# Antibody Fv edits against proteinase inhibitor I78

The target is proteinase inhibitor I78 from Pseudogymnoascus: MPLVAPQISGDVVPQTQDWTNRLMGKTIGDENSVTTFAMSDLPENTRIIPEGQPAALDFQENRLNVHLGKDGTVRQVTQG

The starting Fv, numbered sequentially along each chain: VH: QVQLVQSGAEVKKPGSSVKVSCKASGGSFSNKAMHWVRQAPGQGLEWMGIIGIYLDKTYYNQRFKGRVTITADESTSTAYMELSSLRSEDTAVYYCARILDVSRETDGLAVWGQGTLVTVSS VL: DIVMTQTPLSLSVTPGQPASISCRSSQSVLELKQGSLLHWYLQKPGQSPQLLIYEASNRASGVPDRFSGSGSGTDFTLKISRVEAEDVGVYYCMQDYIVPYTFGQGTKLEIK

Predicted starting complex, target first:
Amino acid sequence: MPLVAPQISGDVVPQTQDWTNRLMGKTIGDENSVTTFAMSDLPENTRIIPEGQPAALDFQENRLNVHLGKDGTVRQVTQG
Amino acid sequence: QVQLVQSGAEVKKPGSSVKVSCKASGGSFSNKAMHWVRQAPGQGLEWMGIIGIYLDKTYYNQRFKGRVTITADESTSTAYMELSSLRSEDTAVYYCARILDVSRETDGLAVWGQGTLVTVSS
Amino acid sequence: DIVMTQTPLSLSVTPGQPASISCRSSQSVLELKQGSLLHWYLQKPGQSPQLLIYEASNRASGVPDRFSGSGSGTDFTLKISRVEAEDVGVYYCMQDYIVPYTFGQGTKLEIK
């Protein structure tokens, strides 16, 4: 029987993984909901990147990059 | 004060290549991207591509994919745009452009080179 | 590709009169943190383009206050409250939200 459910460990989880868990599949908006993550809850140094926007024109070590699909949902989270 | 100085005008035959240089002075070169924009005679502005200099990452207008190569040399603070397989339709003024260094806000393309006329004729 | 459509394509204006140029994008250019990534340029005869307005409404350094920009998302306007002879040239809007970055067709402003 394969282990299907994701595991959330008490061990150290990389910062990008923590944000991925909180953001994936949601839209970014004014307030938190089951489908929306509030803009105000993102770190100050956050860049929201729609599909088609260049992501690698510069590098900032502590910046969170939130990559959106065409439908506005979070598809990937990176750091840099 | 950032300045962008481009190489001189060129006359080219169809099928050849041209490489236009853009030397930056008076500011940080590596921290910002460099855009290339062209303008055929009597026509509008057409974006060709961009290089993110720090990470050496390029993005091209797909209209030019395969013919345009954008590079940068940090040691000389110079960006380059090479256009291959030239046609008469490539006759244009070629510009380099970038944003200002000195603001954390996006300024649009505030600094432009003087332009380089490339004439493609048989 | 995001298509930028300018109207009118040509203007002839008596000095001292206002002018207004519209730019519409085929898709929103609104970035949630920075605002609308829509910029206005003037290309005077024989010169390189120069930045007038960035992010829809902010005047670039050294641009006179008779120039103003407005709009959000897909519908943008550049206004000149009183046209002067030095304002002659071609005005372009540009988006740098999604690659390929694109310009409007240009609006030629002439003095009547």

All structures and binding outcomes here are computed predictions, and none comes from an assay.

## Trial 1: heavy-chain tyrosine 54 to alanine

Changing heavy-chain tyrosine 54 to alanine leaves predicted binding about the same. The starting Fv, which is the parent here, has no reliable modelled position on the target, so there are no old contacts to compare. Ala54 only grazes target Phe59, and the edit is not kept.

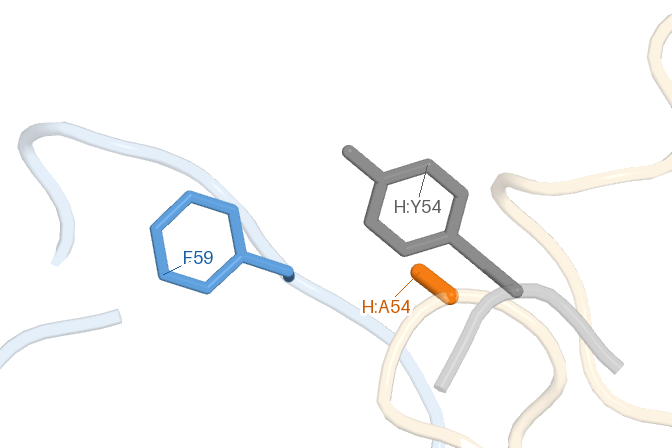
Heavy-chain tyrosine 54 to alanine beside target Phe59, with the old side chain gray, the new one orange and target residues blue. The close-ups each come from a single predicted structure, whose polar contacts are dashed; the text counts only contacts that most of the models share.

## Trial 2: light-chain valine 99 to leucine

With light-chain valine 99 changed to leucine, predicted binding is essentially unchanged. Leu99 rests against target Pro54, a reasonable nonpolar pairing that brings no clear advantage. The parent keeps valine.

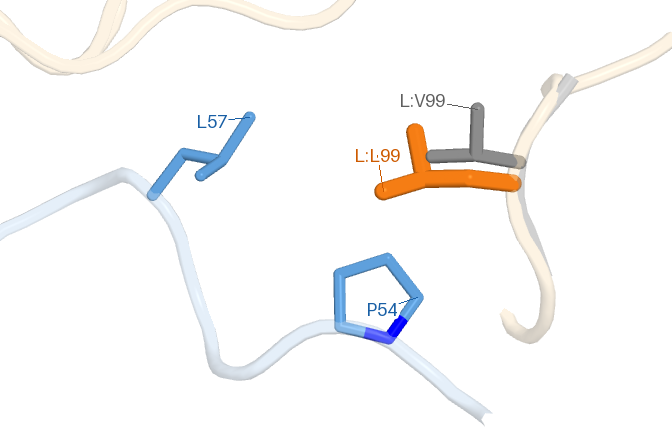
Light-chain valine 99 to leucine near target Pro54 and Leu57, with the old binder laid onto the new pose.

## Trial 3: heavy-chain lysine 57 to glutamate

Editing heavy-chain lysine 57 to glutamate is predicted to boost binding. Where the parent's placement is uncertain, Glu57 now hydrogen bonds to the backbone of target Ala56. A carboxylate can accept a bond from a backbone NH and lysine cannot, which may explain the gain. This variant becomes the parent.

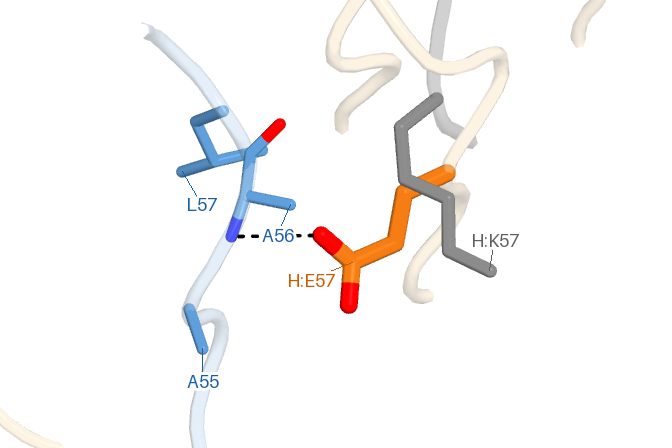
Heavy-chain lysine 57 to glutamate beside target Ala55, Ala56 and Leu57.

## Trial 4: light-chain glutamine 34 to aspartate and valine 99 to histidine

Together, light-chain glutamine 34 to aspartate and valine 99 to histidine make predicted binding much weaker. In the parent, Gln34 has no consistent partner, while Val99 lies against target Pro54 and hydrogen bonds through its backbone to target Gln53. The variant cannot be placed reliably. A polar ring may suit the proline poorly, but the aspartate could also contribute. Neither edit is kept.

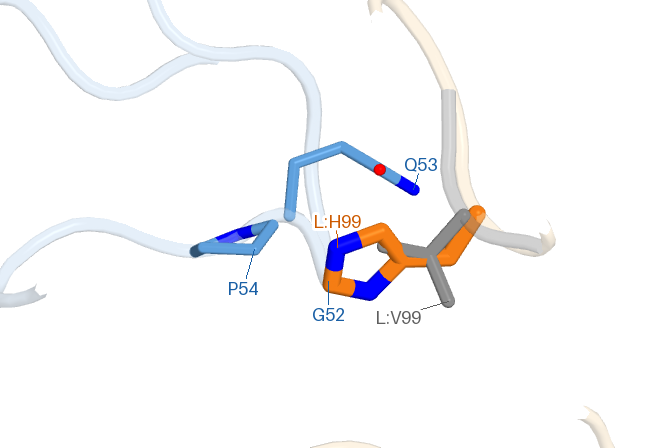
Light-chain valine 99 to histidine, overlaid on the parent's pose near target Gly52, Gln53 and Pro54.

## Trial 5: heavy-chain glycine 52 to serine

Changing heavy-chain glycine 52 to serine is predicted to diminish binding. Gly52 brushes target Ala56 and Leu57, and with serine the pose becomes uncertain. There may be little room for even a small side chain, so glycine stays.

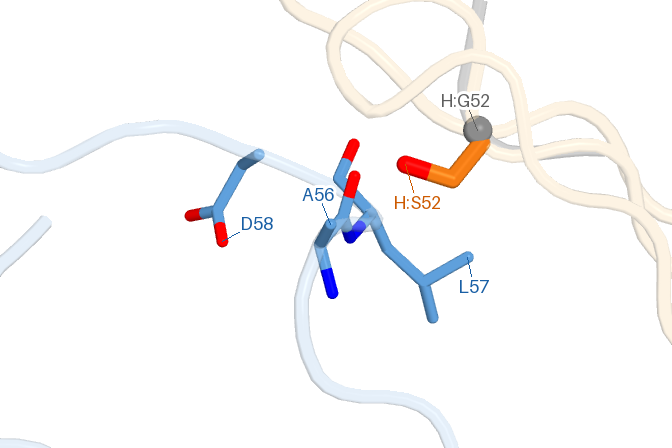
Heavy-chain glycine 52 to serine, overlaid on the parent's pose near target Ala56, Leu57 and Asp58.

## Trial 6: heavy-chain tyrosine 59 to glycine and light-chain tyrosine 101 to glutamate

Pairing heavy-chain tyrosine 59 to glycine with light-chain tyrosine 101 to glutamate is predicted to destabilize the complex greatly. Heavy-chain Tyr59 sits against target Pro54, and light-chain Tyr101 skims target Pro54 and Leu57. Without them, no dependable pose emerges. Removing one ring and replacing the other with a charge probably leaves this nonpolar patch poorly covered, though the effects cannot be separated. Both tyrosines stay.

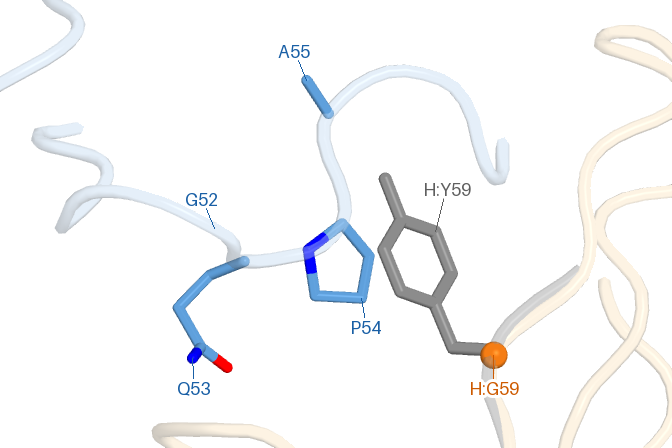
Heavy-chain tyrosine 59 to glycine, overlaid on the parent's pose near target Gly52 through Ala55.

## Trial 7: heavy-chain tyrosine 59 to glutamine

On its own, heavy-chain tyrosine 59 to glutamine gives far weaker predicted binding and is dropped. The variant's placement is unresolved. This single edit suggests that target Pro54 needs the broad aromatic face, for which a flexible amide is a poor substitute.

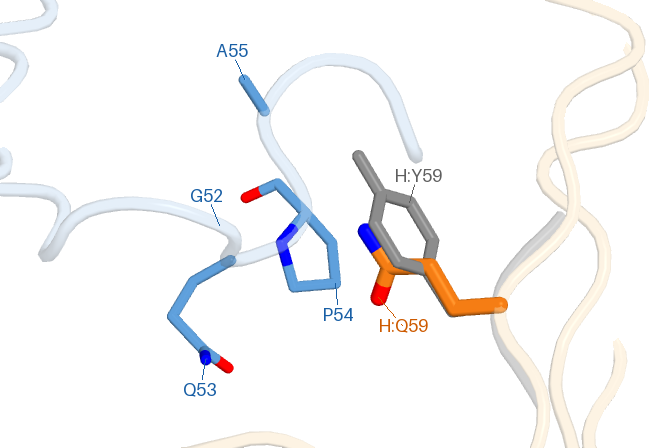
Heavy-chain tyrosine 59 to glutamine, overlaid on the parent's pose near target Gly52 through Ala55.

## Trial 8: heavy-chain glycine 52 to aspartate and light-chain leucine 32 to valine

Combining heavy-chain glycine 52 to aspartate with light-chain leucine 32 to valine is predicted to diminish binding sharply. The parent's Leu32 nestles against target Met39 and Ile48, and the shorter valine may not reach them. Aspartate may also crowd target Ala56 and Leu57. With two edits and no trustworthy pose, the cause stays open, and both are dropped.

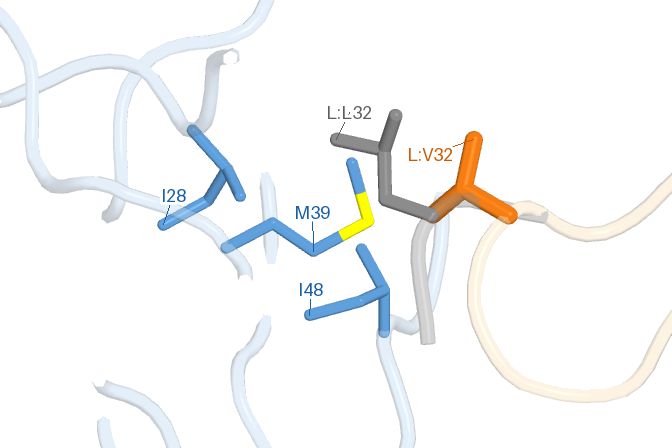
Light-chain leucine 32 to valine beside target Ile28, Met39 and Ile48.

## Trial 9: heavy-chain glutamate 57 to tyrosine and light-chain valine 99 to leucine

With heavy-chain glutamate 57 to tyrosine and light-chain valine 99 to leucine, predicted binding is much weaker. The pose is uncertain, and the carboxylate that bonds to target Ala56 is gone. Since the leucine is neutral in trial 2, albeit on another parent, tyrosine is the likelier cause. The parent stands.

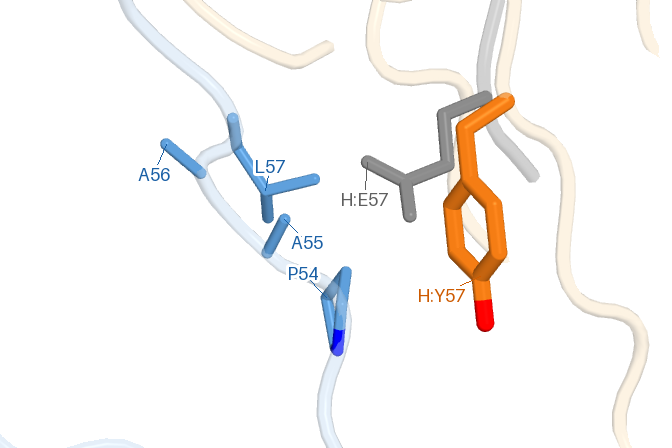
Heavy-chain glutamate 57 to tyrosine beside target Pro54 through Leu57.

## Trial 10: light-chain tyrosine 97 to asparagine

Switching light-chain tyrosine 97 to asparagine is predicted to destabilize the complex. Tyr97 leans on target Pro50, while the variant has no well-defined placement. A small polar amide probably cannot cover the proline as a ring does, and tyrosine is retained.

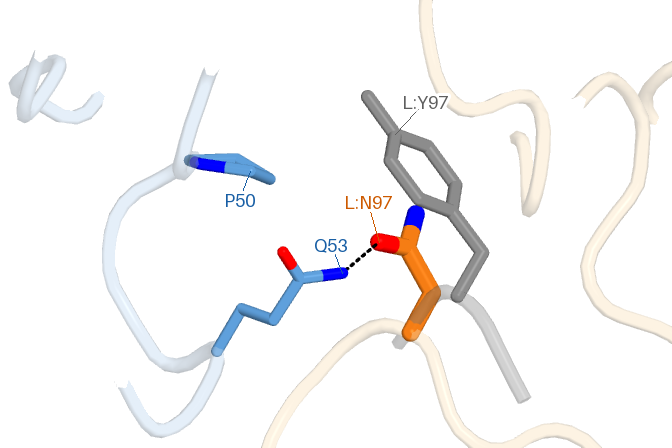
Light-chain tyrosine 97 to asparagine beside target Pro50 and Gln53.

## Trial 11: heavy-chain glycine 52 to tyrosine

Heavy-chain glycine 52 to tyrosine makes predicted binding far weaker and is discarded. Glycine's glancing contact with target Ala56 and Leu57 gives way to an unresolved pose. Serine costs less than this bulky ring, which fits a shortage of space, although the loop may also need glycine's backbone flexibility.

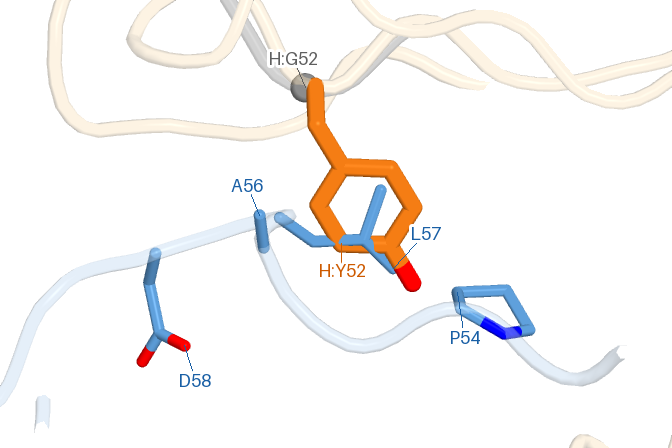
Heavy-chain glycine 52 to tyrosine, overlaid on the parent's pose near target Pro54, Ala56, Leu57 and Asp58.

## Trial 12: light-chain lysine 33 to tyrosine and valine 99 to tyrosine

Light-chain lysine 33 to tyrosine plus valine 99 to tyrosine is predicted to destabilize the complex severely. Lys33 runs along target Met39, Thr46 and Ile48 and hydrogen bonds to the backbone of target Pro43. A rigid ring may not mimic that flexible, amine-tipped chain, and the second ring may crowd target Pro54. No reliable pose distinguishes these ideas, and neither edit is kept.

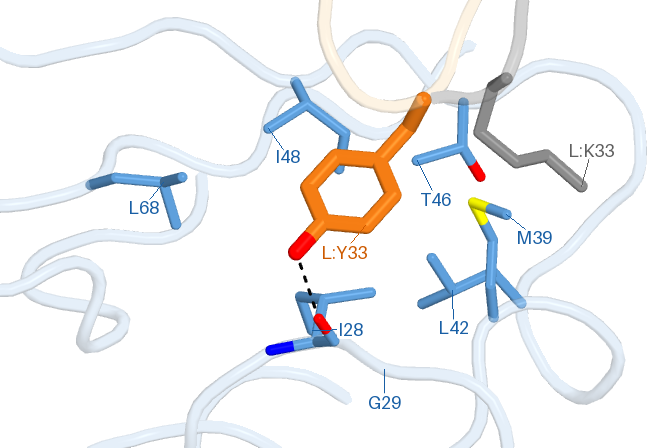
Light-chain lysine 33 to tyrosine among target residues including Met39, Leu42, Thr46 and Ile48.

## Trial 13: light-chain leucine 32 to isoleucine

After light-chain leucine 32 is changed to isoleucine, predicted binding holds about level. Ile32 still contacts target Met39 and Ile48, adds Ile28, and the pose shifts. Heavy-chain Tyr59 gains hydrogen bonds to the target backbone at Ala55 and Ala56, and the light-chain Tyr97 backbone gains one to target Gln53.

In exchange, light-chain Glu31 loses its packing and hydrogen bond with target Ile48, and light-chain Lys33 loses its bond to target Pro43. Gains and losses appear to cancel, and leucine stays.

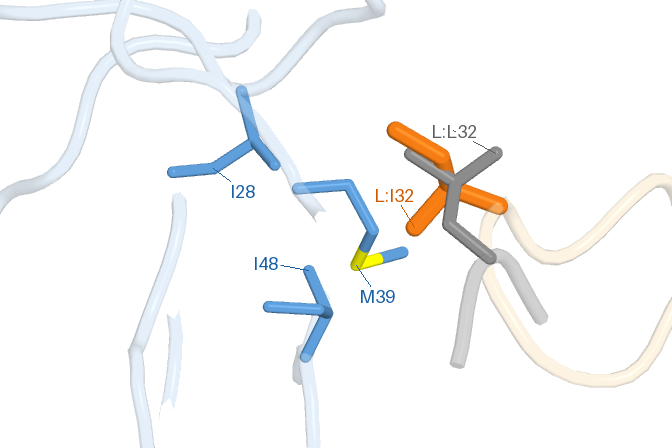
Light-chain leucine 32 to isoleucine beside target Ile28, Met39 and Ile48.

## Trial 14: light-chain glutamine 34 to glutamate and valine 99 to threonine

Light-chain glutamine 34 to glutamate with valine 99 to threonine yields weaker predicted binding, so both are set aside. The new contacts are uncertain. Threonine keeps valine's shape but may put a hydroxyl against nonpolar target Pro54, though the added charge at position 34 could matter too.

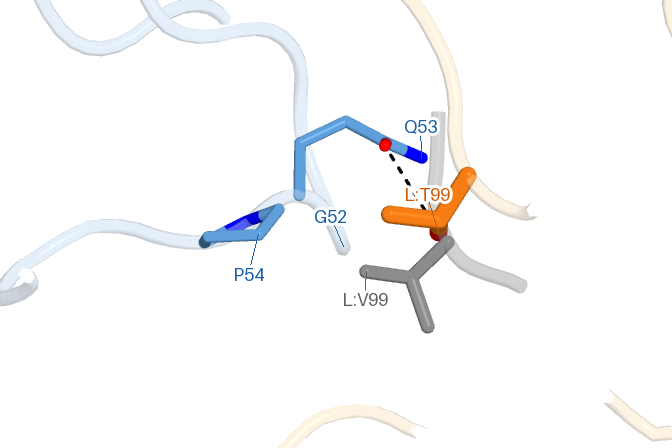
Light-chain valine 99 to threonine beside target Gly52, Gln53 and Pro54.

## Trial 15: heavy-chain lysine 32 to tyrosine

Changing heavy-chain lysine 32 to tyrosine makes predicted binding much stronger. Its own contacts explain little: lysine grazes target Leu57, and tyrosine grazes Leu57 and Asp58.

Nearby, however, target Asp58 gains a hydrogen bond from the heavy-chain Ala33 backbone and packing from heavy-chain Ile99 and Val102, while heavy-chain Leu55 leaves target Ala56. The ring may work indirectly, settling the loops around that aspartate. This variant becomes the parent.

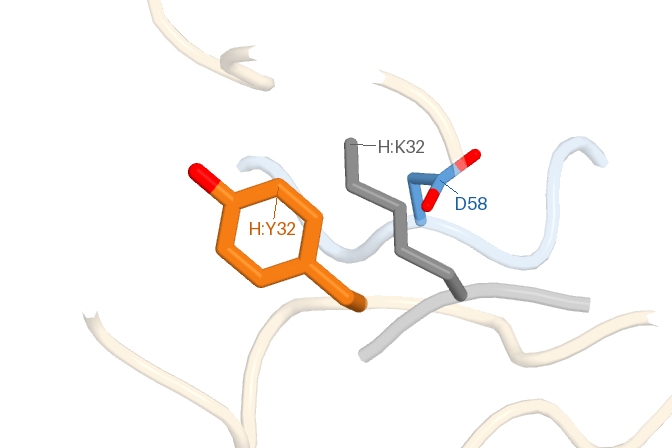
Heavy-chain lysine 32 to tyrosine beside target Asp58.

## Trial 16: light-chain glutamate 31 to tyrosine

Editing light-chain glutamate 31 to tyrosine is predicted to diminish binding greatly. Glu31 lies against target Arg47 and Ile48 and hydrogen bonds to the latter's backbone, whereas the variant cannot be positioned with confidence. Tyrosine probably forfeits both that bond and any attraction to the arginine. Glutamate stays.

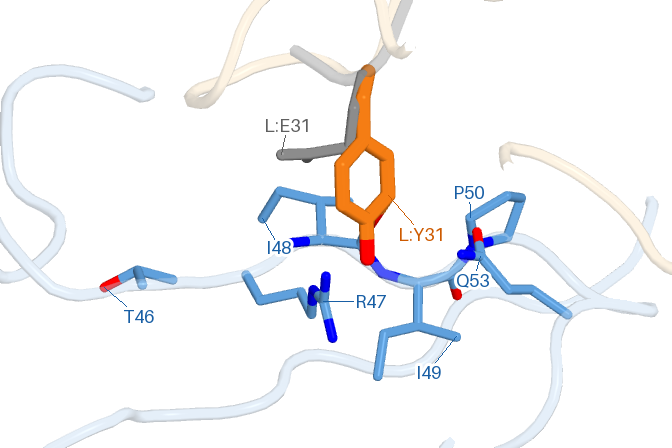
Light-chain glutamate 31 to tyrosine beside target Thr46 through Pro50 and Gln53.

## Trial 17: heavy-chain valine 102 to leucine and light-chain valine 99 to leucine

Heavy-chain valine 102 to leucine together with light-chain valine 99 to leucine is predicted to stabilize the complex. Heavy-chain Leu102 still contacts target Asp58 and Gln60, though its backbone no longer bonds to Gln60. Light-chain Leu99 preserves the contacts with target Gln53 and Pro54, and heavy-chain Leu55 now meets target Phe59. Longer side chains may fill the interface better, but neither edit can be credited alone. Both are kept.

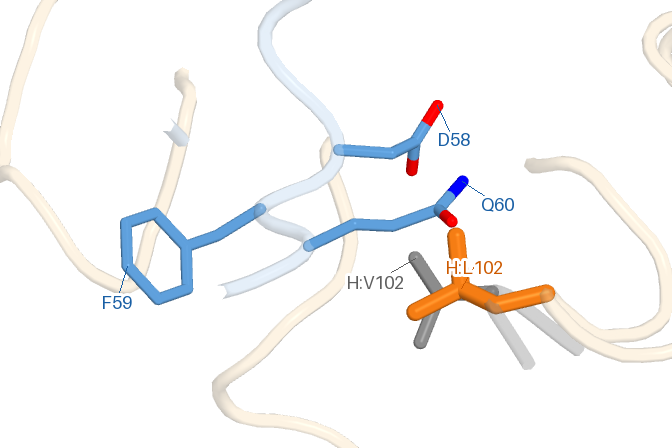
Heavy-chain valine 102 to leucine beside target Asp58, Phe59 and Gln60.

## The resulting design

The best design combines heavy-chain Tyr32, Glu57 and Leu102 with light-chain Leu99, and its predicted binding is far stronger than the starting Fv's.

Its sequence is: VH: QVQLVQSGAEVKKPGSSVKVSCKASGGSFSNYAMHWVRQAPGQGLEWMGIIGIYLDETYYNQRFKGRVTITADESTSTAYMELSSLRSEDTAVYYCARILDLSRETDGLAVWGQGTLVTVSS VL: DIVMTQTPLSLSVTPGQPASISCRSSQSVLELKQGSLLHWYLQKPGQSPQLLIYEASNRASGVPDRFSGSGSGTDFTLKISRVEAEDVGVYYCMQDYILPYTFGQGTKLEIK

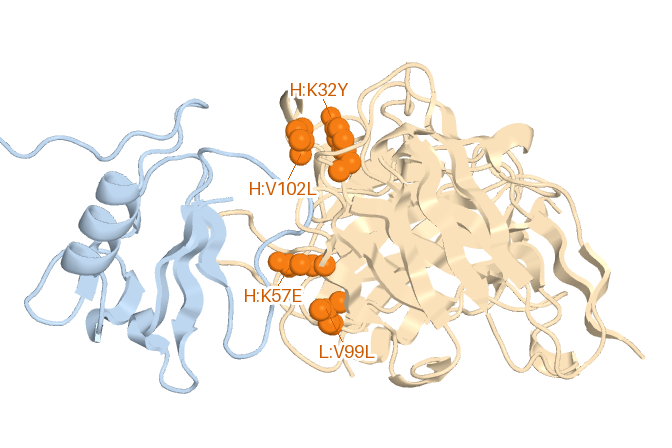
The whole complex, with the target pale blue, the binder pale orange and side chains that differ from the start as orange spheres.

## What this target wants from a binder

Along the target loop from Pro54 to Gln60, the predictions favor nonpolar cover with a few well-placed hydrogen bonds. On the heavy chain, that means tyrosine at 59 against target Pro54, glutamate at 57 near target Ala56 and Leu57, and tyrosine at 32 with aliphatic residues at 99 and 102 around target Asp58.

On the light chain, they favor Glu31 and Lys33 reaching the target backbone, with leucine or isoleucine at 32 against target Ile48. Light-chain Tyr97 suits target Pro50, and valine or leucine at light-chain 99 suits target Pro54.

The predictions argue against adding a side chain at heavy-chain Gly52, trading the proline-facing tyrosines for amides, or putting rings in place of the charged residues that bond to the target backbone. Polar or aromatic residues at light-chain 99 also look unfavorable, although that evidence, like that for replacing light-chain Lys33 or heavy-chain Glu57 with tyrosine, comes only from paired edits.